# Editing a nanobody against an Actinomadura LysR-domain protein

The target was a LysR substrate-binding domain-containing protein from Actinomadura, possibly just one domain of it.

Target sequence: MAGGTPVWSEKNGSYVASRPSWKAPAEQIGTTRAVVRAAGPDGVALMPIAFMRIVPMLSADVHAVSPNHHYLSLVPAPPEFIEDRRLLNAAVRGPRSRKPGLEEFRRALGRVGVTVACTLPWDRRGIALLDAAGWTERKRIRMLVCSFPPKG

Starting nanobody (VHH): QVQLVESGGGLVQAGGSLRLSCAASGSIGSINAMGWYRQAPGKERELVAAISSGGSIEYADSVKGRFTISRDNAKNTVYLQMNSLKPEDTAVYYCNFFIALGDDEDGGFDFYWGKGTPVTVSS

Modelled complex:
């Protein structure tokens, strides 16, 4: 049976019987759990969507910038709310994604209140953008490289 | 559904070589990156090597100069040439592909993992 989530188990044959169970691998769950801890109380985590979509399953008080890839197309919110989050998501999506400009990125981090921002280790342009934004405290958290807000 | 199949693992003496292969089959979205992780008993899974669709390559420091990652995009296959193997390279090696979730620009990418192929390097 699935271990506490609504995802398919390989032993359960009912709705996806002909396919291997699709659920977040333990490594992705463990990585997300560690980032949630690093985000701090009432924190806001920015990560590639593969990890952000796990956050709601792990915490009631730490929020992902975007908890799933449909969220921003469905939420009835002001354009600024949407644009900031699209911009932040693009920054950490992967090395081939178009990265936002530095100033708009820095402002979006502040307006959204991001407390931890993580990239894939090979997303050099994303890491460089966070570095340029002053997010220079950095550590490896399992599958991700995570940066933290500059101290005031 | 994407399935990843690793091959090429086995038992080899220190100083020897192995070549791992991993092929993806099924309906595949855009591939952002392909790579290899490894997990020794009692340790966390760690990145060994990754190659992005743009050609950028990343290696773990412990394998630089000994391992070479390569790809064949026509076959959706990633390779890991492992030379000068050491007992500390003993682990289960997992390939993964970082693949688009869908057609939506905001959909992003997710990891697909192989089942793993054991590599044992005897002294």
């Amino acid at each position: 049976m699935a271990g506490g989530t609504p995802v398919w188990s390989e032993k359960n044959g009912s709705y996806v019987a002909s396919r291997p169970s699709w659920k977040a691998p333990a490594e992705q769950i463990g990585t997300t759990r560690a980032v949630v801890r690093a985000a701090g109380p009432d924190g806001v985590a920015l990560m590639p969507i593969a990890f952000m979509r796990i956050v709601p399953m792990l915490s009631a008080d730490v929020h992902a910038v975007s908890p799933n890839h449909h969220y921003l197309s469905l939420v009835p919110a002001p354009p600024e709310f949407i644009e900031d989050r699209r911009l932040l998501n693009a920054a950490v999506r992967g090395p081939r994604s178009r990265k936002p400009g530095l100033e708009e990125f820095r402002r979006a981090l502040g307006r959204v209140g991001v407390t931890v921002a993580c990239t894939l280790p090979w997303d050099r342009r994303g890491i460089a953008l966070l570095d340029a934004a002053g997010w220079t405290e950095r550590k490896r958290i399992r599958m991700l490289v995570c940066s933290f807000p500059p101290k005031g | 559904q994407v399935q990843l199949v690793e091959s090429g693992g086995g038992l080899v003496q220190a100083g020897g070589s192995l070549r791992l292969s991993c092929a993806a089959s099924g309906s595949i979205g855009s591939i952002n990156a392909m790579g290899w992780y490894r997990q020794a008993p009692g340790k966390e899974r760690e990145l060994v090597a990754a190659i992005s669709s743009g050609g950028s390559i990343e290696y773990a420091d412990s394998v630089k100069g000994r391992f070479t990652i390569s790809r064949d995009n026509a076959k959706n296959t990633v390779y890991l040439q492992m030379n000068s193997l050491k007992p500390e390279d003993t682990a289960v090696y997992y390939c993964n592909f970082f693949i688009a979730l869908g057609d939506d620009e905001d959909g992003g990418f997710d990891f697909y993992w192989g089942k793993g192929t054991p590599v044992t390097v005897s002294s």

The target site combined helical residues such as Q28, R53, R86, R93 and R124 with loop residues such as H69, P95, L120 and W122, mixing positive charge with nonpolar surface. Numbering is sequential along each chain, not an antibody scheme.

All structures and outcomes were computed, and none was confirmed by experiment. Each round edited the parent, the best nanobody so far. The first parent could not be placed reliably on the target.

## Round 1

The edits were Y59→I in CDR2 and E105→D in CDR3, and predicted binding was about unchanged. Removing an aromatic ring and shortening an acid left the nanobody without a reliable placement. Neither edit was kept.

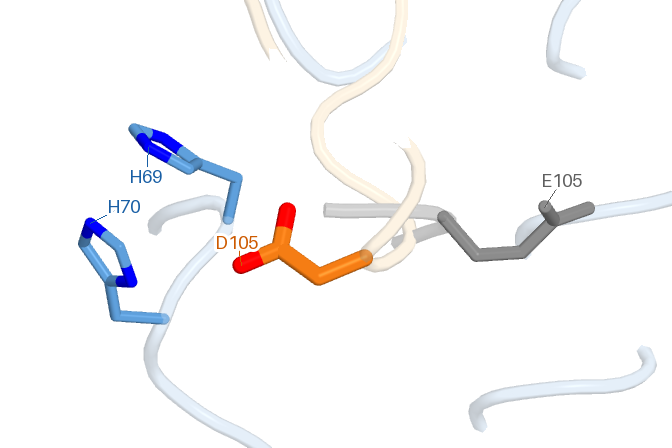
E105→D with target H69 and H70, showing the old side chain in gray, the new in orange and target residues in blue. Throughout, dashed lines are the polar contacts of just the one model drawn; the discussion ignores those that don't recur across predictions.

## Round 2

The variant with S53→T in CDR2 and L101→W in CDR3 had weaker predicted binding than the parent. Both edits added bulk, but no dependable contacts emerged to explain the loss. Both were dropped.

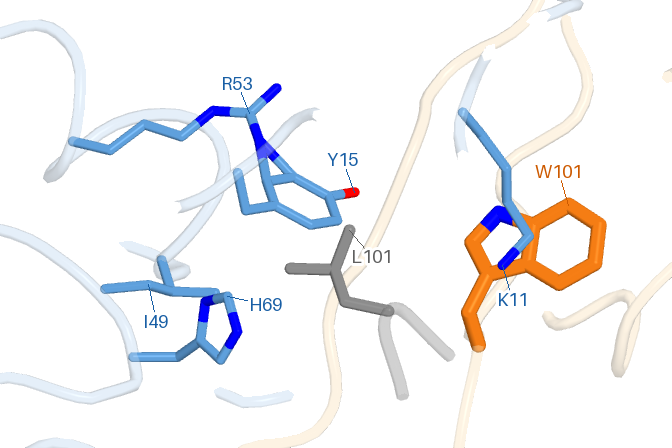
L101→W with target residues including I49, R53 and H69.

## Round 3

According to the model, S56→N in CDR2 likely had little effect on binding. The new amide grazed target W122 and R124, apparently too lightly to matter. The parent stayed.

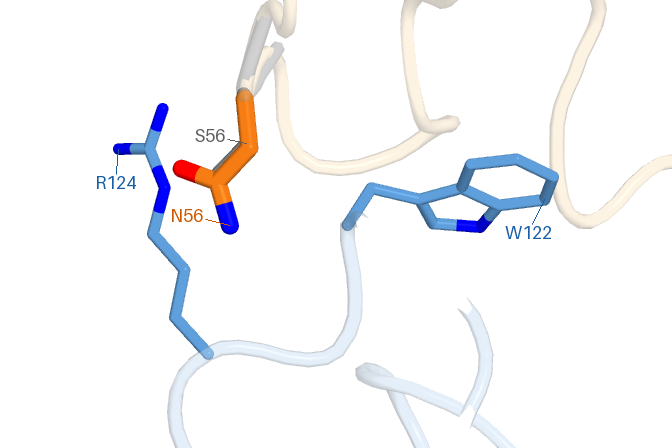
S56→N with target W122 and R124, the old binder superimposed on the new pose.

## Round 4

After A100→P in CDR3, the nanobody showed a loss in predicted affinity. Proline restricts the backbone and may have distorted the loop, though no trustworthy pose supported this. Alanine stayed.

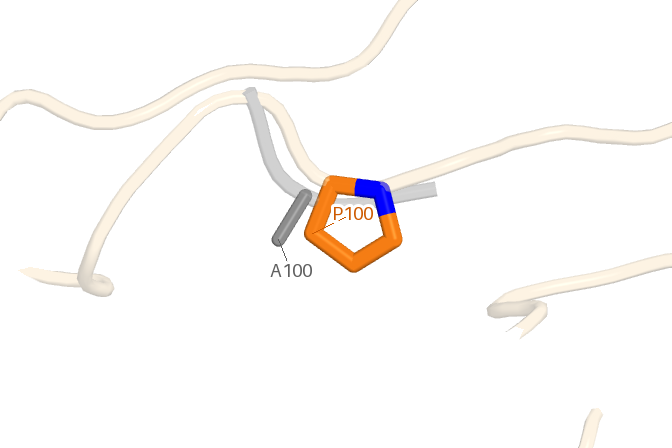
A100→P, with no target residue close enough to draw.

## Round 5

G54→S in CDR2 with G107→P in CDR3 compromised predicted affinity. Replacing two glycines may have cost useful flexibility, but the binding mode remained uncertain. The pair was discarded.

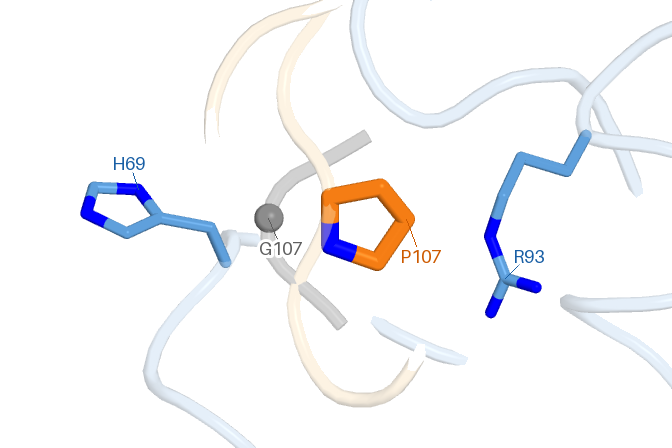
G107→P with target H69 and R93.

## Round 6

The edits were F98→M and D110→L, both in CDR3, and predicted binding weakened. The loop lost a ring and a negative charge, but without a settled pose neither could be blamed. The parent was retained.

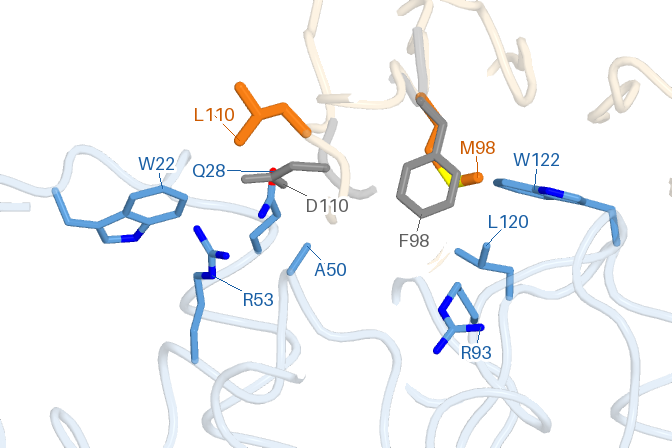
F98→M and D110→L with target residues including Q28, R53, R93 and L120.

## Round 7

For the variant with I31→Y in CDR1 and F109→Y in CDR3, modelled binding was weaker than the parent's. Neither tyrosine found a reliable partner, leaving the cause open. Both were dropped.

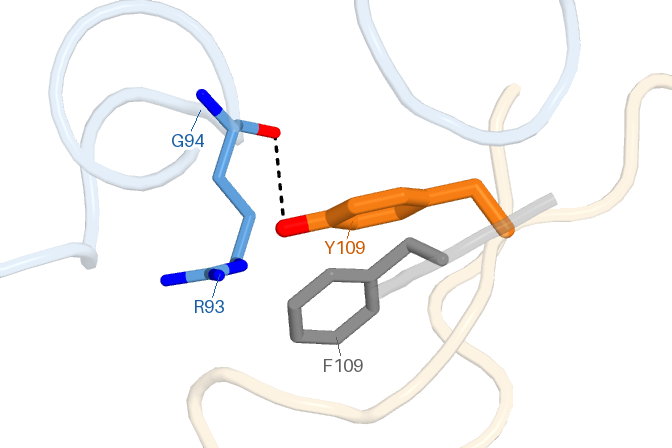
F109→Y with target R93 and G94.

## Round 8

By the model's account, D106→Y in CDR3 likely diminished binding. Losing an acid may have been costly against an arginine-rich site, although neither design had a credible pose. Aspartate stayed.

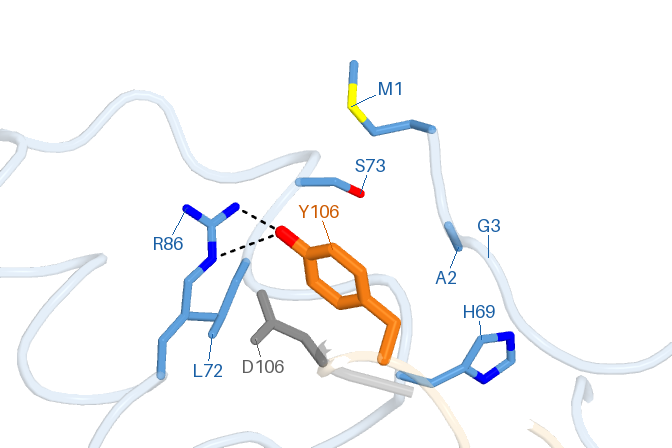
D106→Y with target residues including H69, L72 and R86.

## Round 9

After N32→Y in CDR1 and D106→Y in CDR3, predicted affinity fell below the parent's. The extra tyrosine did not rescue the previous round's edit or settle the pose. Neither was carried forward.

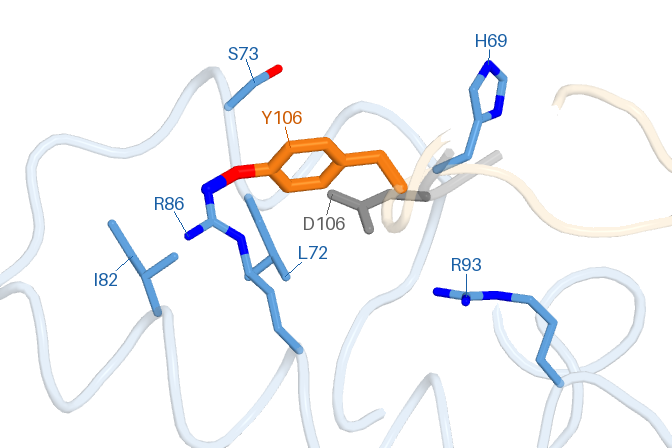
D106→Y with target residues including H69, R86 and R93.

## Round 10

N32→R in CDR1 with F111→Y in CDR3 reduced predicted affinity. Added positive charge might suit this basic site poorly, but no reliable contacts tested that idea. The starting design remained the parent.

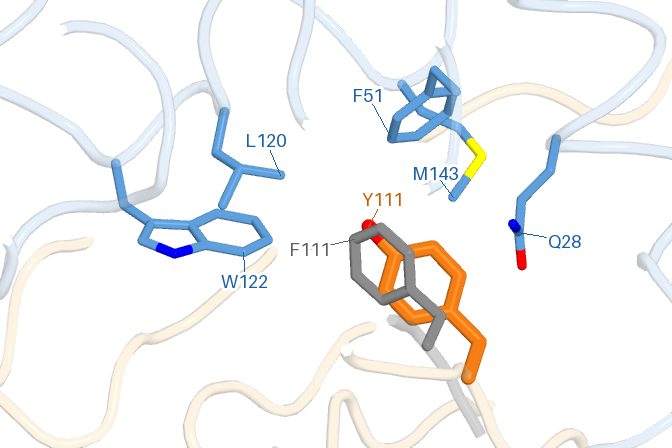
F111→Y with target Q28, F51, L120, W122 and M143.

## Round 11

The edits were F98→Y and F109→W, both in CDR3, and predicted binding improved. The previously unplaced nanobody now had a defined pose. Its Y98 hydrogen-bonded to the backbone of target R93 and rested against target L120, while its W109 lay against R93.

Tyrosine keeps phenylalanine's ring and adds a hydroxyl, plausibly allowing both roles, and a broad indole can cover an arginine side chain. Their separate contributions were unresolved. This variant became the parent.

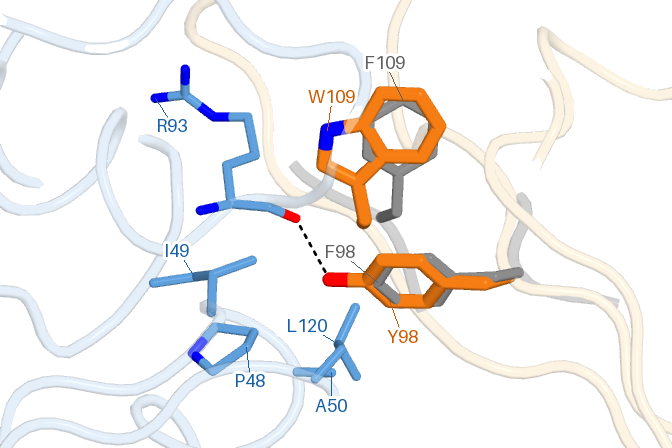
F98→Y and F109→W with target P48, I49, A50, R93 and L120.

## Round 12

The Y98→P variant, altered in CDR3, had much weaker predicted binding than the parent. The hydrogen bond to target R93 and the contact with target L120 vanished, along with any reliable pose. Proline lacks the ring's reach and the hydroxyl, and may also have strained the loop's base. Y98 stayed.

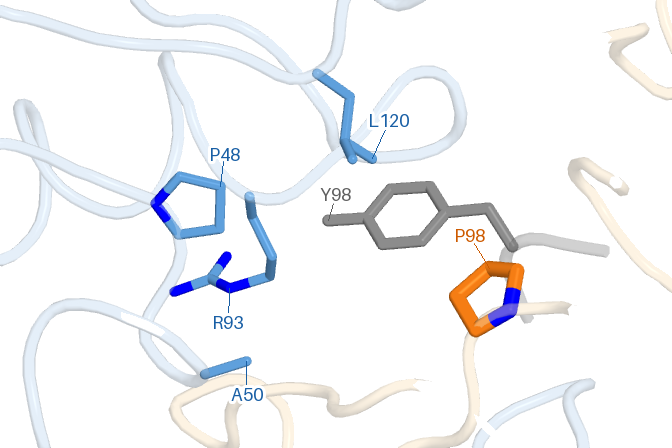
Y98→P with target P48, A50, R93 and L120.

## Round 13

According to the model, S52→N in CDR2 with D106→K in CDR3 likely diminished binding sharply. In the parent, S52 had brushed target P95, and D106 had lightly touched target H69, R86 and R93. The variant could not be placed with confidence. Lysine beside two arginines suggested repulsion, although N52 could also have contributed. Both were rejected.

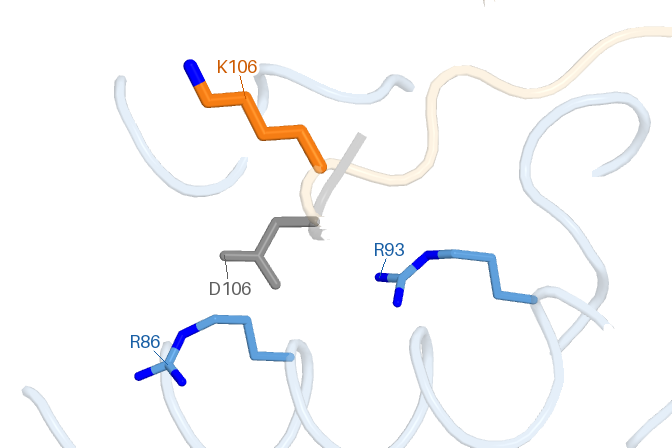
D106→K with target R86 and R93.

## Round 14

After W109→Y in CDR3, the nanobody gained predicted affinity over the parent. Tyrosine still lay against target R93, and binder L101 gained contact with target R53. The smaller ring may have let the loop seat more closely.

The same tyrosine had appeared in round 7's weaker variant, with Y31 and without Y98, so its value may have depended on context. Y109 was carried forward.

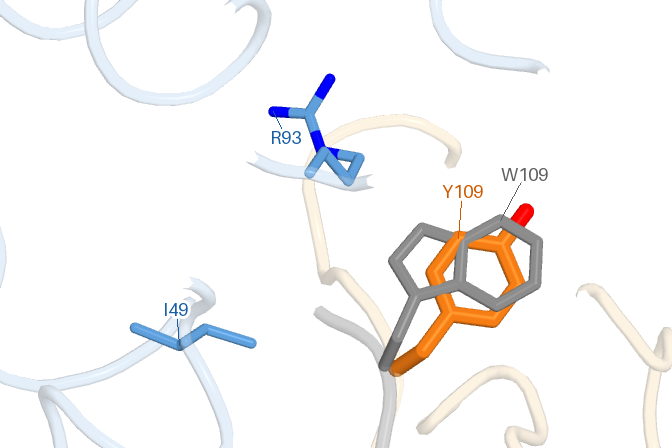
W109→Y with target I49 and R93.

## Round 15

N32→E in CDR1 with Y112→Q in CDR3 boosted predicted affinity. Where N32 had only skimmed target P95 and R96, the longer E32 sat against P95. Its charge may have suited the basic surroundings, though no salt bridge appeared. Binder position 112 made no lasting target contact before or after. The pair joined the parent, with credit undivided.

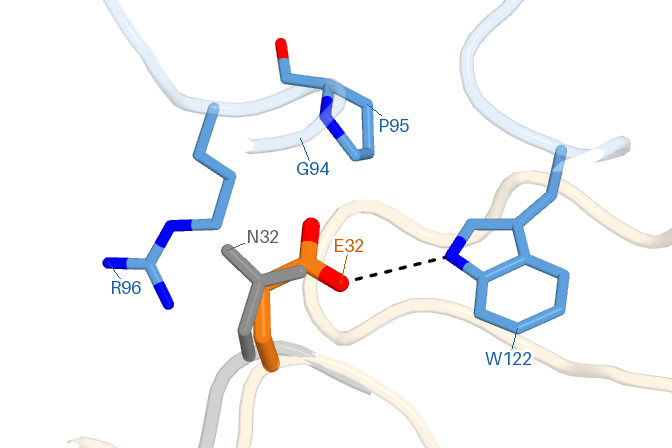
N32→E with target G94, P95, R96 and W122.

## Round 16

The edits were I57→T in CDR2 and Y98→G in CDR3, and predicted binding weakened greatly. Binder position 57 kept its backbone hydrogen bond to target R124, but G98 held neither target R93 nor L120. Binder F111 gained contact with target A50, while binder D110 lost it and binder W113 lost its hydrogen bond to target Q28.

Together with round 12, this pointed to the missing tyrosine, though T57 was not tested alone. The parent stood.

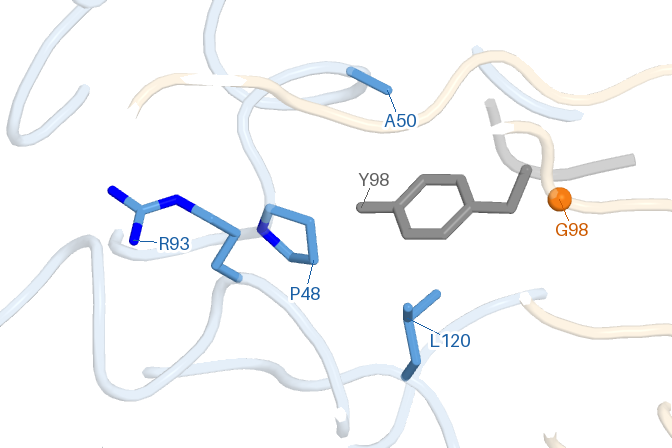
Y98→G with target P48, A50, R93 and L120.

## Round 17

The variant with I57→L in CDR2 and G107→N in CDR3 had stronger predicted binding than the parent. L57 preserved the backbone hydrogen bond to target R124. G107 had just grazed target I49 and H69, whereas N107 nestled against H69 and hydrogen-bonded to its backbone.

Nearby, binder E105 gained a backbone hydrogen bond to target R93, and binder D106 gained contact with target R86 and a salt bridge to R93. The amide may have anchored this stretch of loop, but L57's share was unknown. Both were kept.

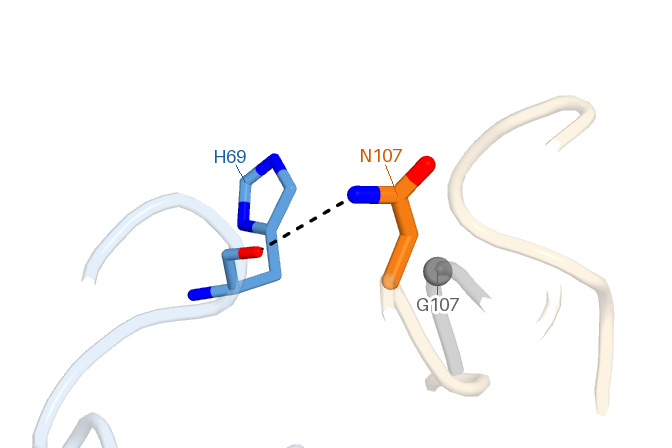
G107→N with target H69.

## Round 18

By the model's account, A33→E in CDR1 with D110→V in CDR3 likely diminished binding severely. Binder A33 had sat against target W122. Binder D110 had hydrogen-bonded to target Q28, touched target A50 and formed a salt bridge with target R53.

The variant had no dependable pose. Glutamate may have crowded the tryptophan, and valine could not replace the acid's polar bonds, so either might have been responsible. Both were discarded.

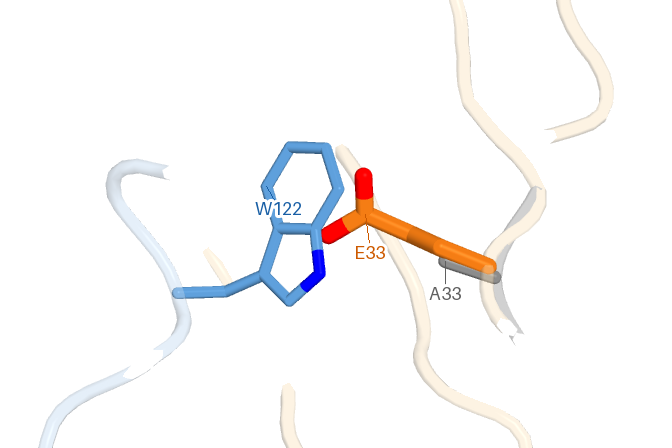
A33→E with target W122, the variant superimposed on the earlier design's pose.

## What this target wants

The best design came from round 17 and carried N32→E, I57→L, F98→Y, G107→N, F109→Y and Y112→Q. Its predicted binding was far better than the start's, with a confidently modelled interface.

Final nanobody: QVQLVESGGGLVQAGGSLRLSCAASGSIGSIEAMGWYRQAPGKERELVAAISSGGSLEYADSVKGRFTISRDNAKNTVYLQMNSLKPEDTAVYYCNFYIALGDDEDNGYDFQWGKGTPVTVSS

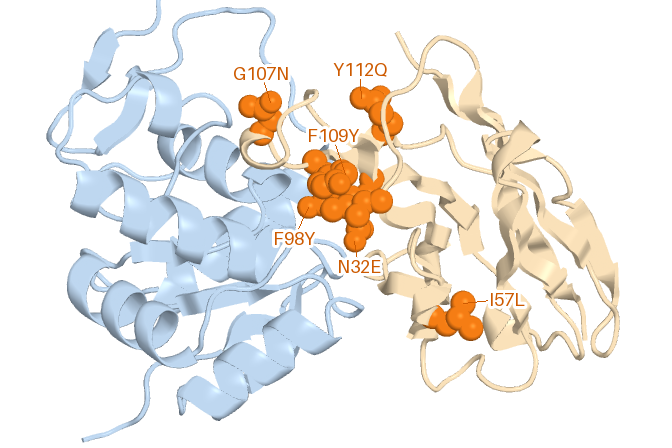
The final complex, with the target pale blue, the binder pale orange and side chains differing from the start as orange spheres.

The predictions favored an interface led by CDR3. Binder position 98 suited a tyrosine, reaching both target L120 and the R93 backbone. At binder position 109, tyrosine outperformed tryptophan against target R93. Binder N107 supplied a small polar side chain beside target H69, and binder E32 met target P95, though each arrived with a second edit.

The modelled complex also paired acids with arginines: binder D106 with target R86 and R93, binder D110 with target R53, and binder E58 with target R124. Nonpolar binder residues A33, L47, A50 and F111 gathered around target W122, while framework Y37 and W113 met target M143. These roles rested mostly on contacts rather than isolated edits.

The predictions argued against proline at binder position 98 or 100 and tyrosine at 106. From paired edits, they less certainly disfavored glycine at 98, positive charge at 32 or 106, glutamate at 33 and a nonpolar replacement for D110.